# Fitting a minibinder to a bacterial HPt domain

A binding site that mixes exposed hydrophobic side chains with charged ones poses a double problem: a partner must cover the former while finding partners or water for the latter. The HPt domain-containing protein from Arthrobacter presents such a site, largely helical, to the 93-residue minibinder examined here. All structures and outcomes below are computed predictions, not assay results.

Target sequence: MPIHPTPPPPGQHQAGAPPQGDAVRVPDAPGKAAPLLDLDVLRDMERDFPDTFVVERFARDFSETLEGKIDRLETWLQDGDPIAAQDAVLSVTTSAAMVGAMRLKHAALATQRFLAAGDLGAARRSVALLRGCATDTVRELLETYLGRH

Starting binder: MDVLERLLAKVKKVRKEMKKEKKNGGGEEEEREFDREFIEAVKEQIDKAYNEAEDPETKSLLRDLKNFLLRNPHNAKYFFDILIKVLERFLRR

In silico complex, binder last:
Amino acid sequence: MPIHPTPPPPGQHQAGAPPQGDAVRVPDAPGKAAPLLDLDVLRDMERDFPDTFVVERFARDFSETLEGKIDRLETWLQDGDPIAAQDAVLSVTTSAAMVGAMRLKHAALATQRFLAAGDLGAARRSVALLRGCATDTVRELLETYLGRH
Amino acid sequence: MDVLERLLAKVKKVRKEMKKEKKNGGGEEEEREFDREFIEAVKEQIDKAYNEAEDPETKSLLRDLKNFLLRNPHNAKYFFDILIKVLERFLRR
């Protein structure tokens, strides 16, 4: 039996490295990936307001509309309309940037690059990754910025 | 970006005029009418900037900002400050 920790047991899910969001807060992805949420974006926005609920409303609006943006992207990809799909994914990129959702922004940029290369198949396959990242981002917003804060 | 810089300047001008008129303003009903008028003025400026913009990223930003305004009409005075901060952030990047 090995005495060392097994070499890379990211182990599917429960091997002492719990999945994101299922246990104690997992640090942002190793290997220098963008964070789910750069809180300085929203906190810098708050700096000049007398209270925080205006910026909280802005962030909540993002959380409430994000799934719809991804649904529209998926619809246009399924319809095989790359021009409309590019417009839809730009909305994901832009709104993510506005609230500091950096991992989602970078994932959306990757989909934009697939579309720019004419690779509609890769763009379609990327929707699952976008949706997972969006779910994680909204959960991060709720737990850190919009929760009990 | 020249379109976003012009929009930012116009939004700041509208914000300034709104503060000047509310210093002389009346009751709550006039305040709601002023808010409505200023929201419409800013929406119009966003639409003009959208039509002038040639790059898709700028058009997407402008559409997102307009839609946020339309979904949140009851906080007009705070919306202008958020709009200014978002535009400034995008211009600095």

The binder initially engages through helices 3 and 4 and their connecting loop. Each candidate is built on, and compared with, the best design so far, called the baseline. Mutations always refer to the binder.

## 1. E57W/R71N/R89F

Binder E57 grazes target L90 and T94, R71 forms a salt bridge with target D61 and rests on T65, and R89 lies against target V41. The candidate is expected to be a much weaker binder. W57 packs on T94, but N71 and F89 make only glancing contact. The lost salt bridge is a plausible cause, though no mutation is isolated.

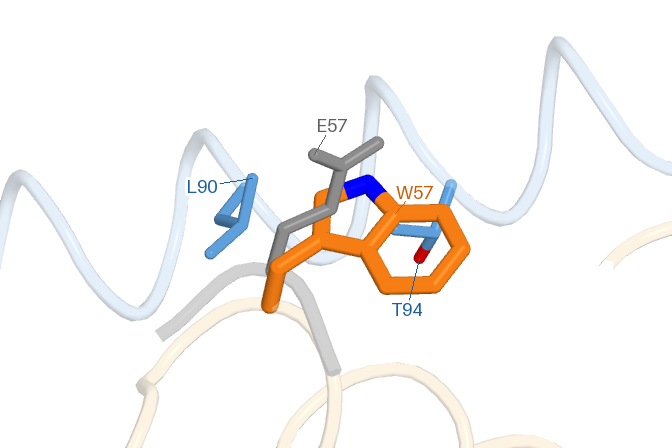
E57W beside target L90 and T94, with the old side chain gray, the new one orange and target residues blue. Only one of the repeated predictions is pictured each time, with dashes for its possible hydrogen bonds; the text follows the consensus of the predictions, so the two can differ.

## 2. F68I/K85W/F90L

Binder F68 packs on target F58 and D61, and F90 on target M98. K85 lies across target M45 and F49 and pairs with D48. Together the mutations are computed to be highly unfavorable. W85 retains M45 and hydrogen-bonds to D48, while I68 scarcely reaches the target and L90 has no steady contact. Thinner packing around target F58 and M98 may contribute.

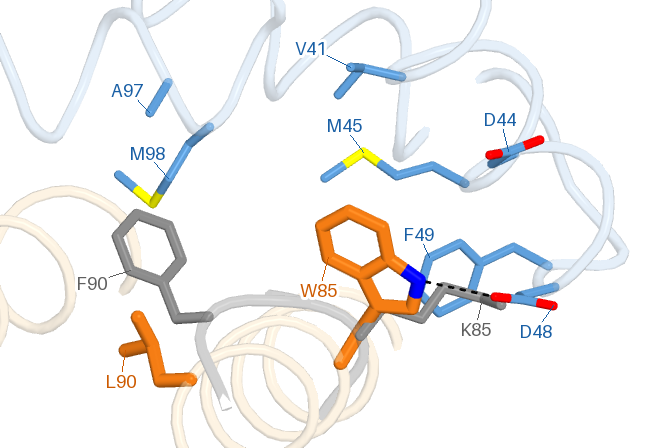
K85W and F90L, with target residues including M45, D48, F49 and M98.

## 3. D64E

In helix 3, binder D64 forms a salt bridge with target K69, hydrogen-bonds to S91 and packs on M98. The mutant is predicted to bind more tightly and becomes the baseline. E64 preserves these interactions and adds packing on target T94. Nearby, binder N72 gains a hydrogen bond to target D61, although V86 loses its packing. The extra methylene probably lets the side chain lie along the surface while still reaching its polar partners.

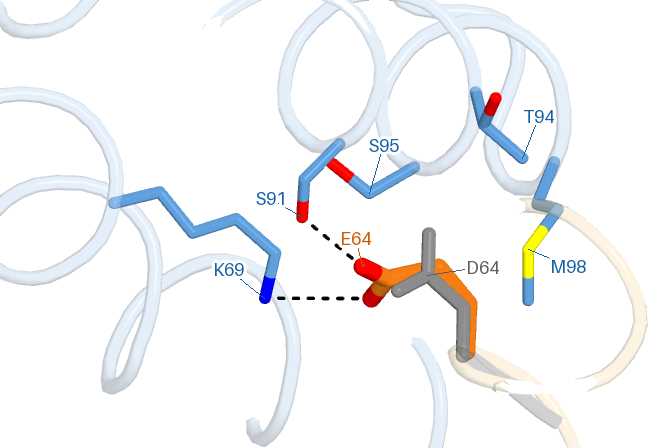
D64E among target K69, S91, T94, S95 and M98, with the old binder laid onto the new pose.

## 4. P56L/L65E/K85R

Binder P56 and L65 brush target L90 and M98, respectively, while K85 packs on target M45 and pairs with D48. This candidate comes out behind in the prediction. R85 keeps those contacts and adds hydrogen bonds to the target backbone at M45 and R47; L56 and E65 remain marginal. An unpaired carboxylate near hydrophobic target F58 and M98 could be costly, but its effect cannot be separated out.

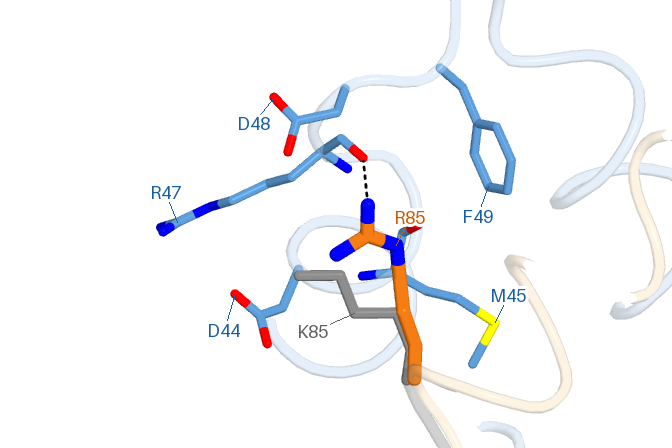
K85R near target D44, M45, R47, D48 and F49.

## 5. N75L

Binder N75, in the loop, has no steady target contact. Leucine here is predicted to be harmless, without benefit, and is not retained. It packs on target R57, a peripheral contact that apparently adds little.

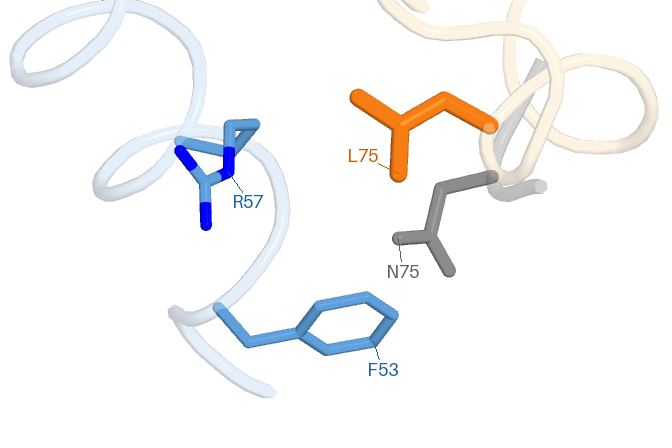
N75L beside target F53 and R57.

## 6. K85P

This mutation removes the helix 4 lysine that packs on target M45 and pairs with D48. The candidate comes out level in the prediction, and the baseline stands. The pose shifts: P85 packs on target M45 and F49, and binder R89 forms a salt bridge with target D44. Rearrangement may compensate for the lost ion pair, despite proline's tendency to disturb helices.

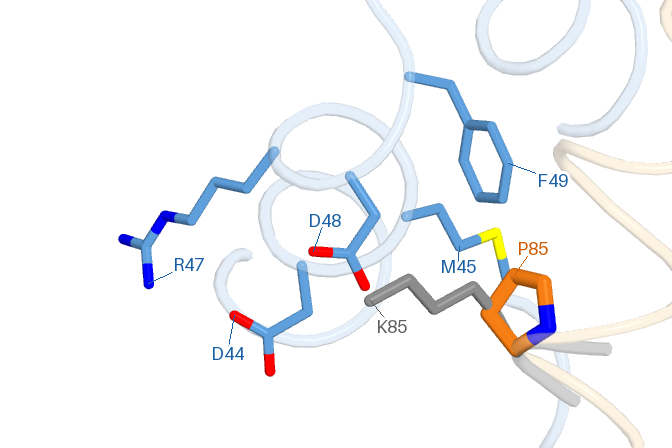
K85P near target D44, M45, R47, D48 and F49.

## 7. E64Q

Binder E64 pairs with target K69, hydrogen-bonds to S91 and packs on T94 and M98. Its amide counterpart is expected to bind about equally well and is not adopted. Q64 gives up the salt bridge and hydrogen bond but packs on S91 and M98. Since glutamine matches glutamate in length, the advantage over aspartate probably owes more to reach than to charge.

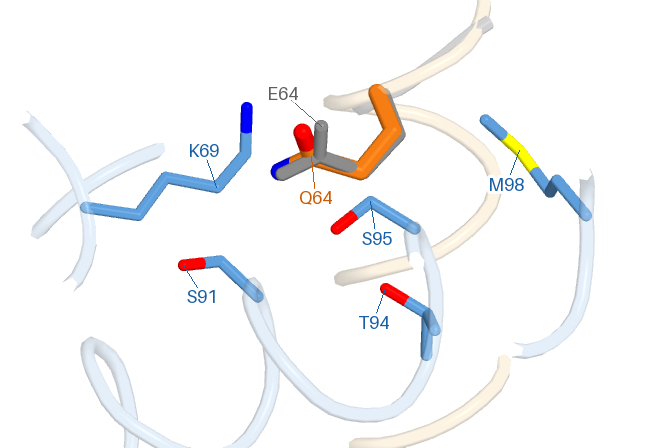
E64Q among target K69, S91, T94, S95 and M98.

## 8. R92W

Binder R92, near the end of helix 4, makes no lasting target contact. The mutation is computed to be neutral and is set aside. Tryptophan finds no partner either, so its large ring presumably buries nothing.

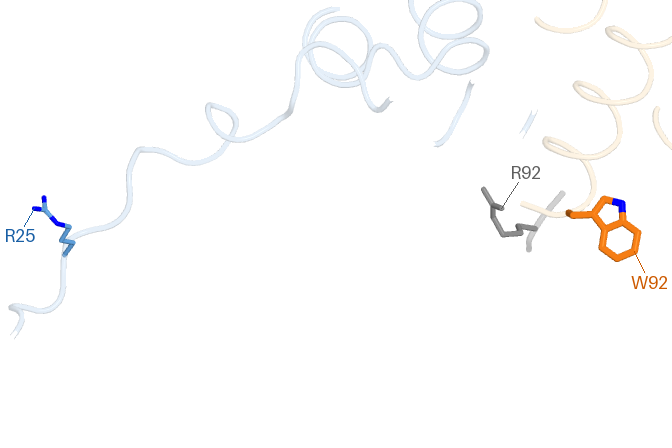
R92W, drawn with target R25.

## 9. F68N

The ring of binder F68 rests on target F58 and D61. Replacing it is predicted to be harmless, leaving the baseline unchanged. In a shifted pose, N68 still packs on F58 and hydrogen-bonds to D61. That polar interaction may offset the smaller contact surface.

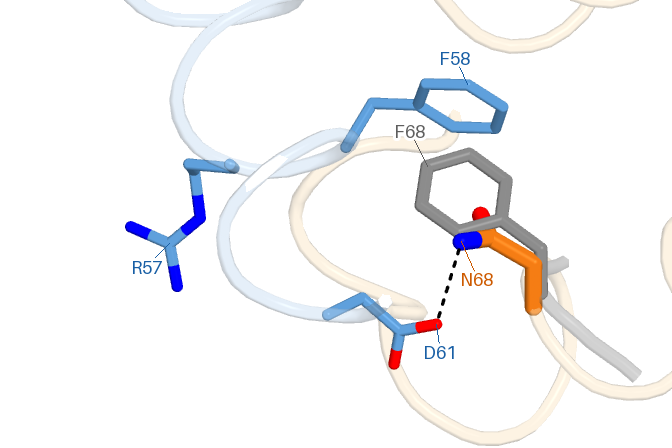
F68N beside target R57, F58 and D61.

## 10. R71K/F79V/F90Y

Binder R71 pairs with target D61 and packs on T65, close to the like-charged K69. F79 covers target V54, and F90 target M98. The candidate is predicted to bind more weakly. K71 only skims the target, V79 and Y90 lack steady contacts, and binder F68 and N72 also disengage from D61. Any of these losses could contribute.

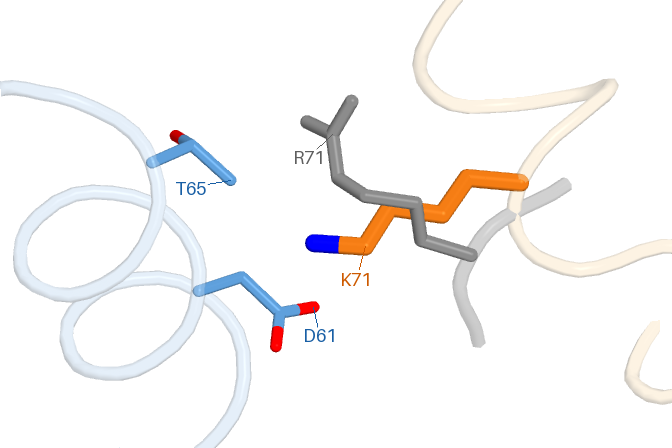
R71K beside target D61 and T65.

## 11. P56K/Y78E/D81G

Binder P56 grazes target L90, while Y78 and D81 pack on target V54 and F49, respectively. The combination comes out ahead in the prediction, and all three mutations join D64E in the baseline. K56 brushes target Q86 and L90, E78 still packs on V54, and G81 hardly meets F49. The contacts do not explain the gain. Removing a carboxylate from beside target F49 and D48 might help, but no mutation earns individual credit.

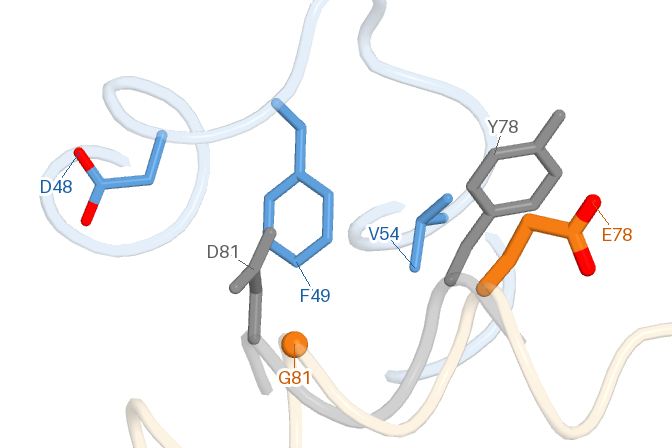
Y78E and D81G near target D48, F49 and V54.

## 12. N75L

In the present baseline, binder N75 lightly touches target F53. Leucine leaves predicted binding about the same and is again dropped. L75 packs on target R57 while binder F79 loses R57 and V54, suggesting an exchange of contacts with no net gain.

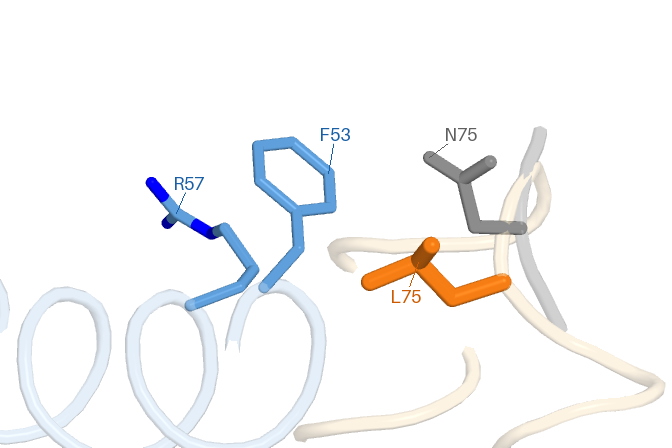
N75L near target F53 and R57.

## 13. R71K

Binder R71, paired with target D61 and resting on T65, now becomes lysine with no accompanying mutation. The change is predicted to be harmful. K71 keeps the salt bridge but loses the packing on T65. Positive charge alone therefore seems insufficient: arginine's broad guanidinium group probably serves both residues better. This may also contribute to the losses in candidates 1 and 10.

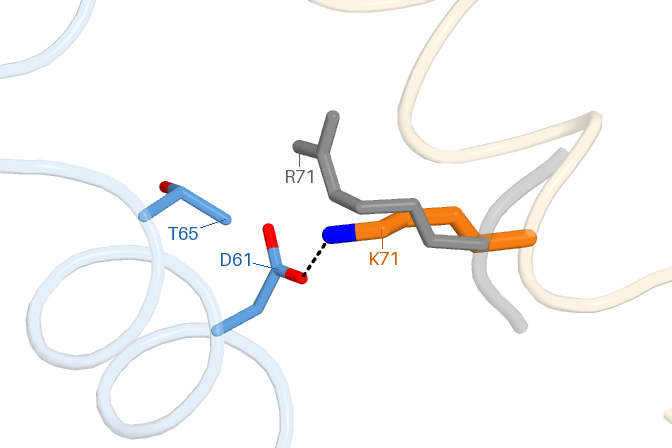
R71K near target D61 and T65.

## 14. A76G

Binder A76, at the start of helix 4, has no steady target contact. Glycine is computed to be neither favorable nor unfavorable, so alanine stays. G76 also makes no contact, and binder N72 loses its hydrogen bond to target R57 at little apparent cost.

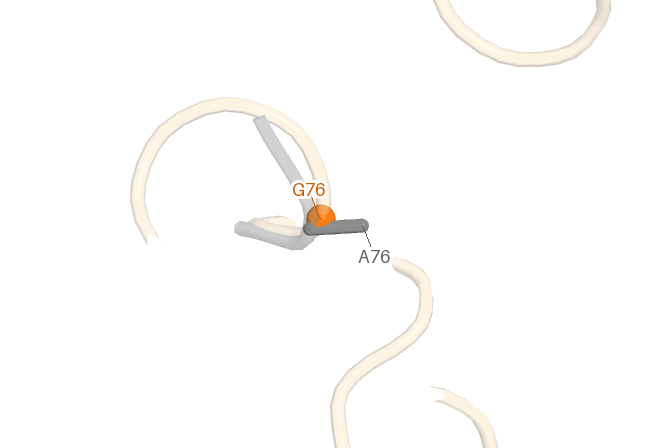
A76G, with no target residue close enough to be drawn.

## 15. E64Q/E78D/K85F

Binder E64 engages target K69, S91, T94 and M98, and E78 packs on target V54. K85 packs on target M45 and now pairs with both D44 and D48. A much weaker binder is expected from this combination. Q64 retains only M98, D78 keeps V54, and F85 lies against D44 and M45 without any salt bridge. Because E64Q and K85P are each tolerated on an earlier baseline, the penalty may reflect combined polar losses or a ring crowding the acidic patch; E78D may also contribute.

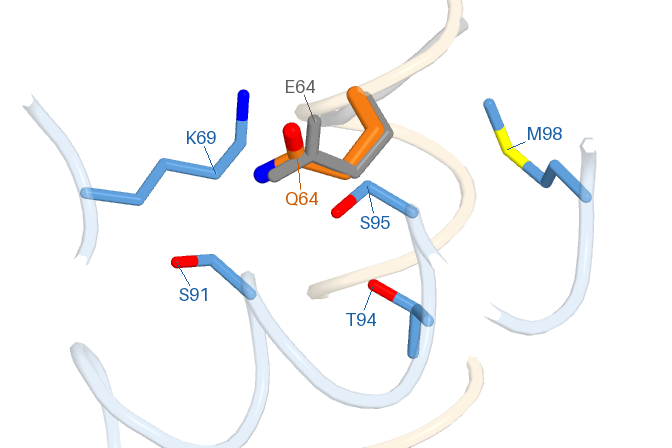
E64Q with target K69, S91, T94, S95 and M98.

## 16. E31V

Binder E31 sits in helix 2, without steady target contact. The mutation is predicted to be harmless but brings no gain, and is not kept. Valine likewise remains outside the interface, which probably explains the indifference.

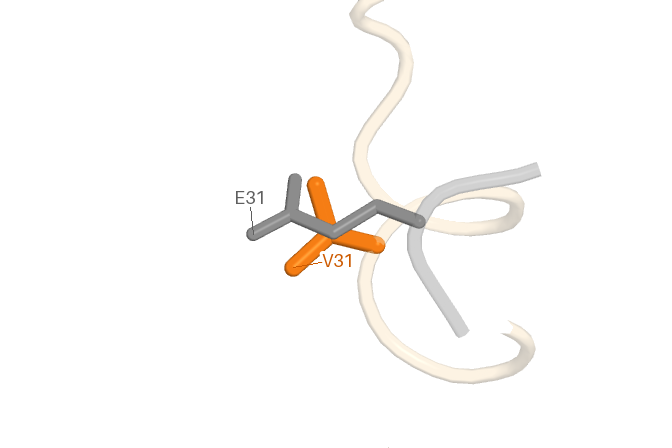
E31V, with no target residue near enough to be drawn.

## 17. N75H/E78K/F90E

Binder N75 grazes target F53, E78 packs on target V54, and F90 covers target A97 and M98. In the prediction the candidate draws level with the baseline, which is retained. H75 and K78 both pack on F53, and K78 keeps V54. E90 loses steady contact, but binder V86 now packs on M98, so gains and losses may cancel.

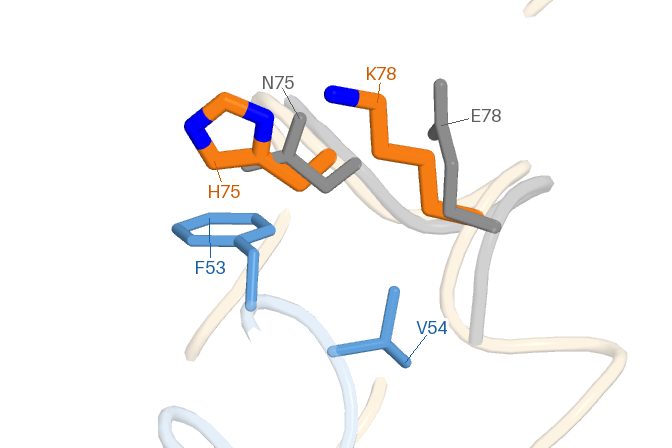
E78K and N75H beside target F53 and V54.

## The best design and what the target wants

The best design is candidate 11, which differs from the start by P56K/D64E/Y78E/D81G. Its interface is modelled with confidence, and it is predicted to bind far more tightly than the starting binder.

Final binder: MDVLERLLAKVKKVRKEMKKEKKNGGGEEEEREFDREFIEAVKEQIDKAYNEAEDKETKSLLRELKNFLLRNPHNAKEFFGILIKVLERFLRR

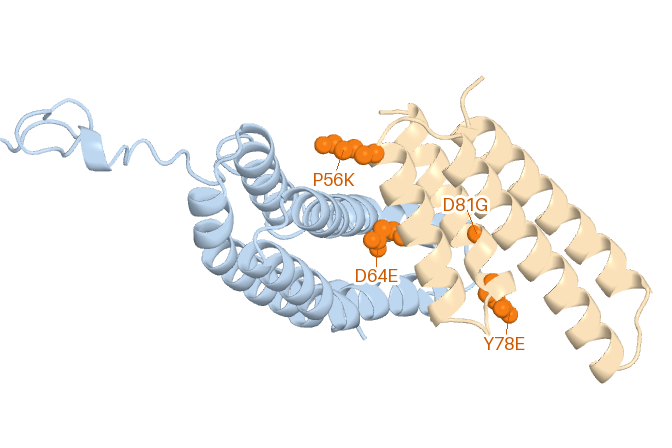
The final complex, with the target pale blue, the binder pale orange and side chains that differ from the start as orange spheres.

The predictions favor two side chains in helix 3 most clearly. Binder position 71 does best with arginine, spanning target D61 and T65. Position 64 prefers the length of glutamate or glutamine, lying against target S91 and M98, with a salt bridge to K69 apparently optional.

Binder S60 and L61 cover the region of target L90, T94 and M98, while F79, I82 and V86 supply hydrophobic packing across target F49, V54, V55 and F58. R89 contacts target V41 and the backbone of A97 and M98. These binder residues are not varied singly, so their importance is inferred from the modelled contacts. Lysine at 85 complements target D44 and D48, and phenylalanines at 68 and 90 cover F58 and M98, although each of these positions tolerates a replacement in some context. The favored design also carries K56, E78 and G81, supported only as a group.

The predictions argue against replacing R71, shortening position 64 to aspartate, or stripping several contacts at once. Aromatic residues at 85 warrant caution, since they appear only in combinations computed to be much weaker. Added hydrophobic groups at peripheral or remote positions, such as 31, 75 and 92, bring no predicted benefit.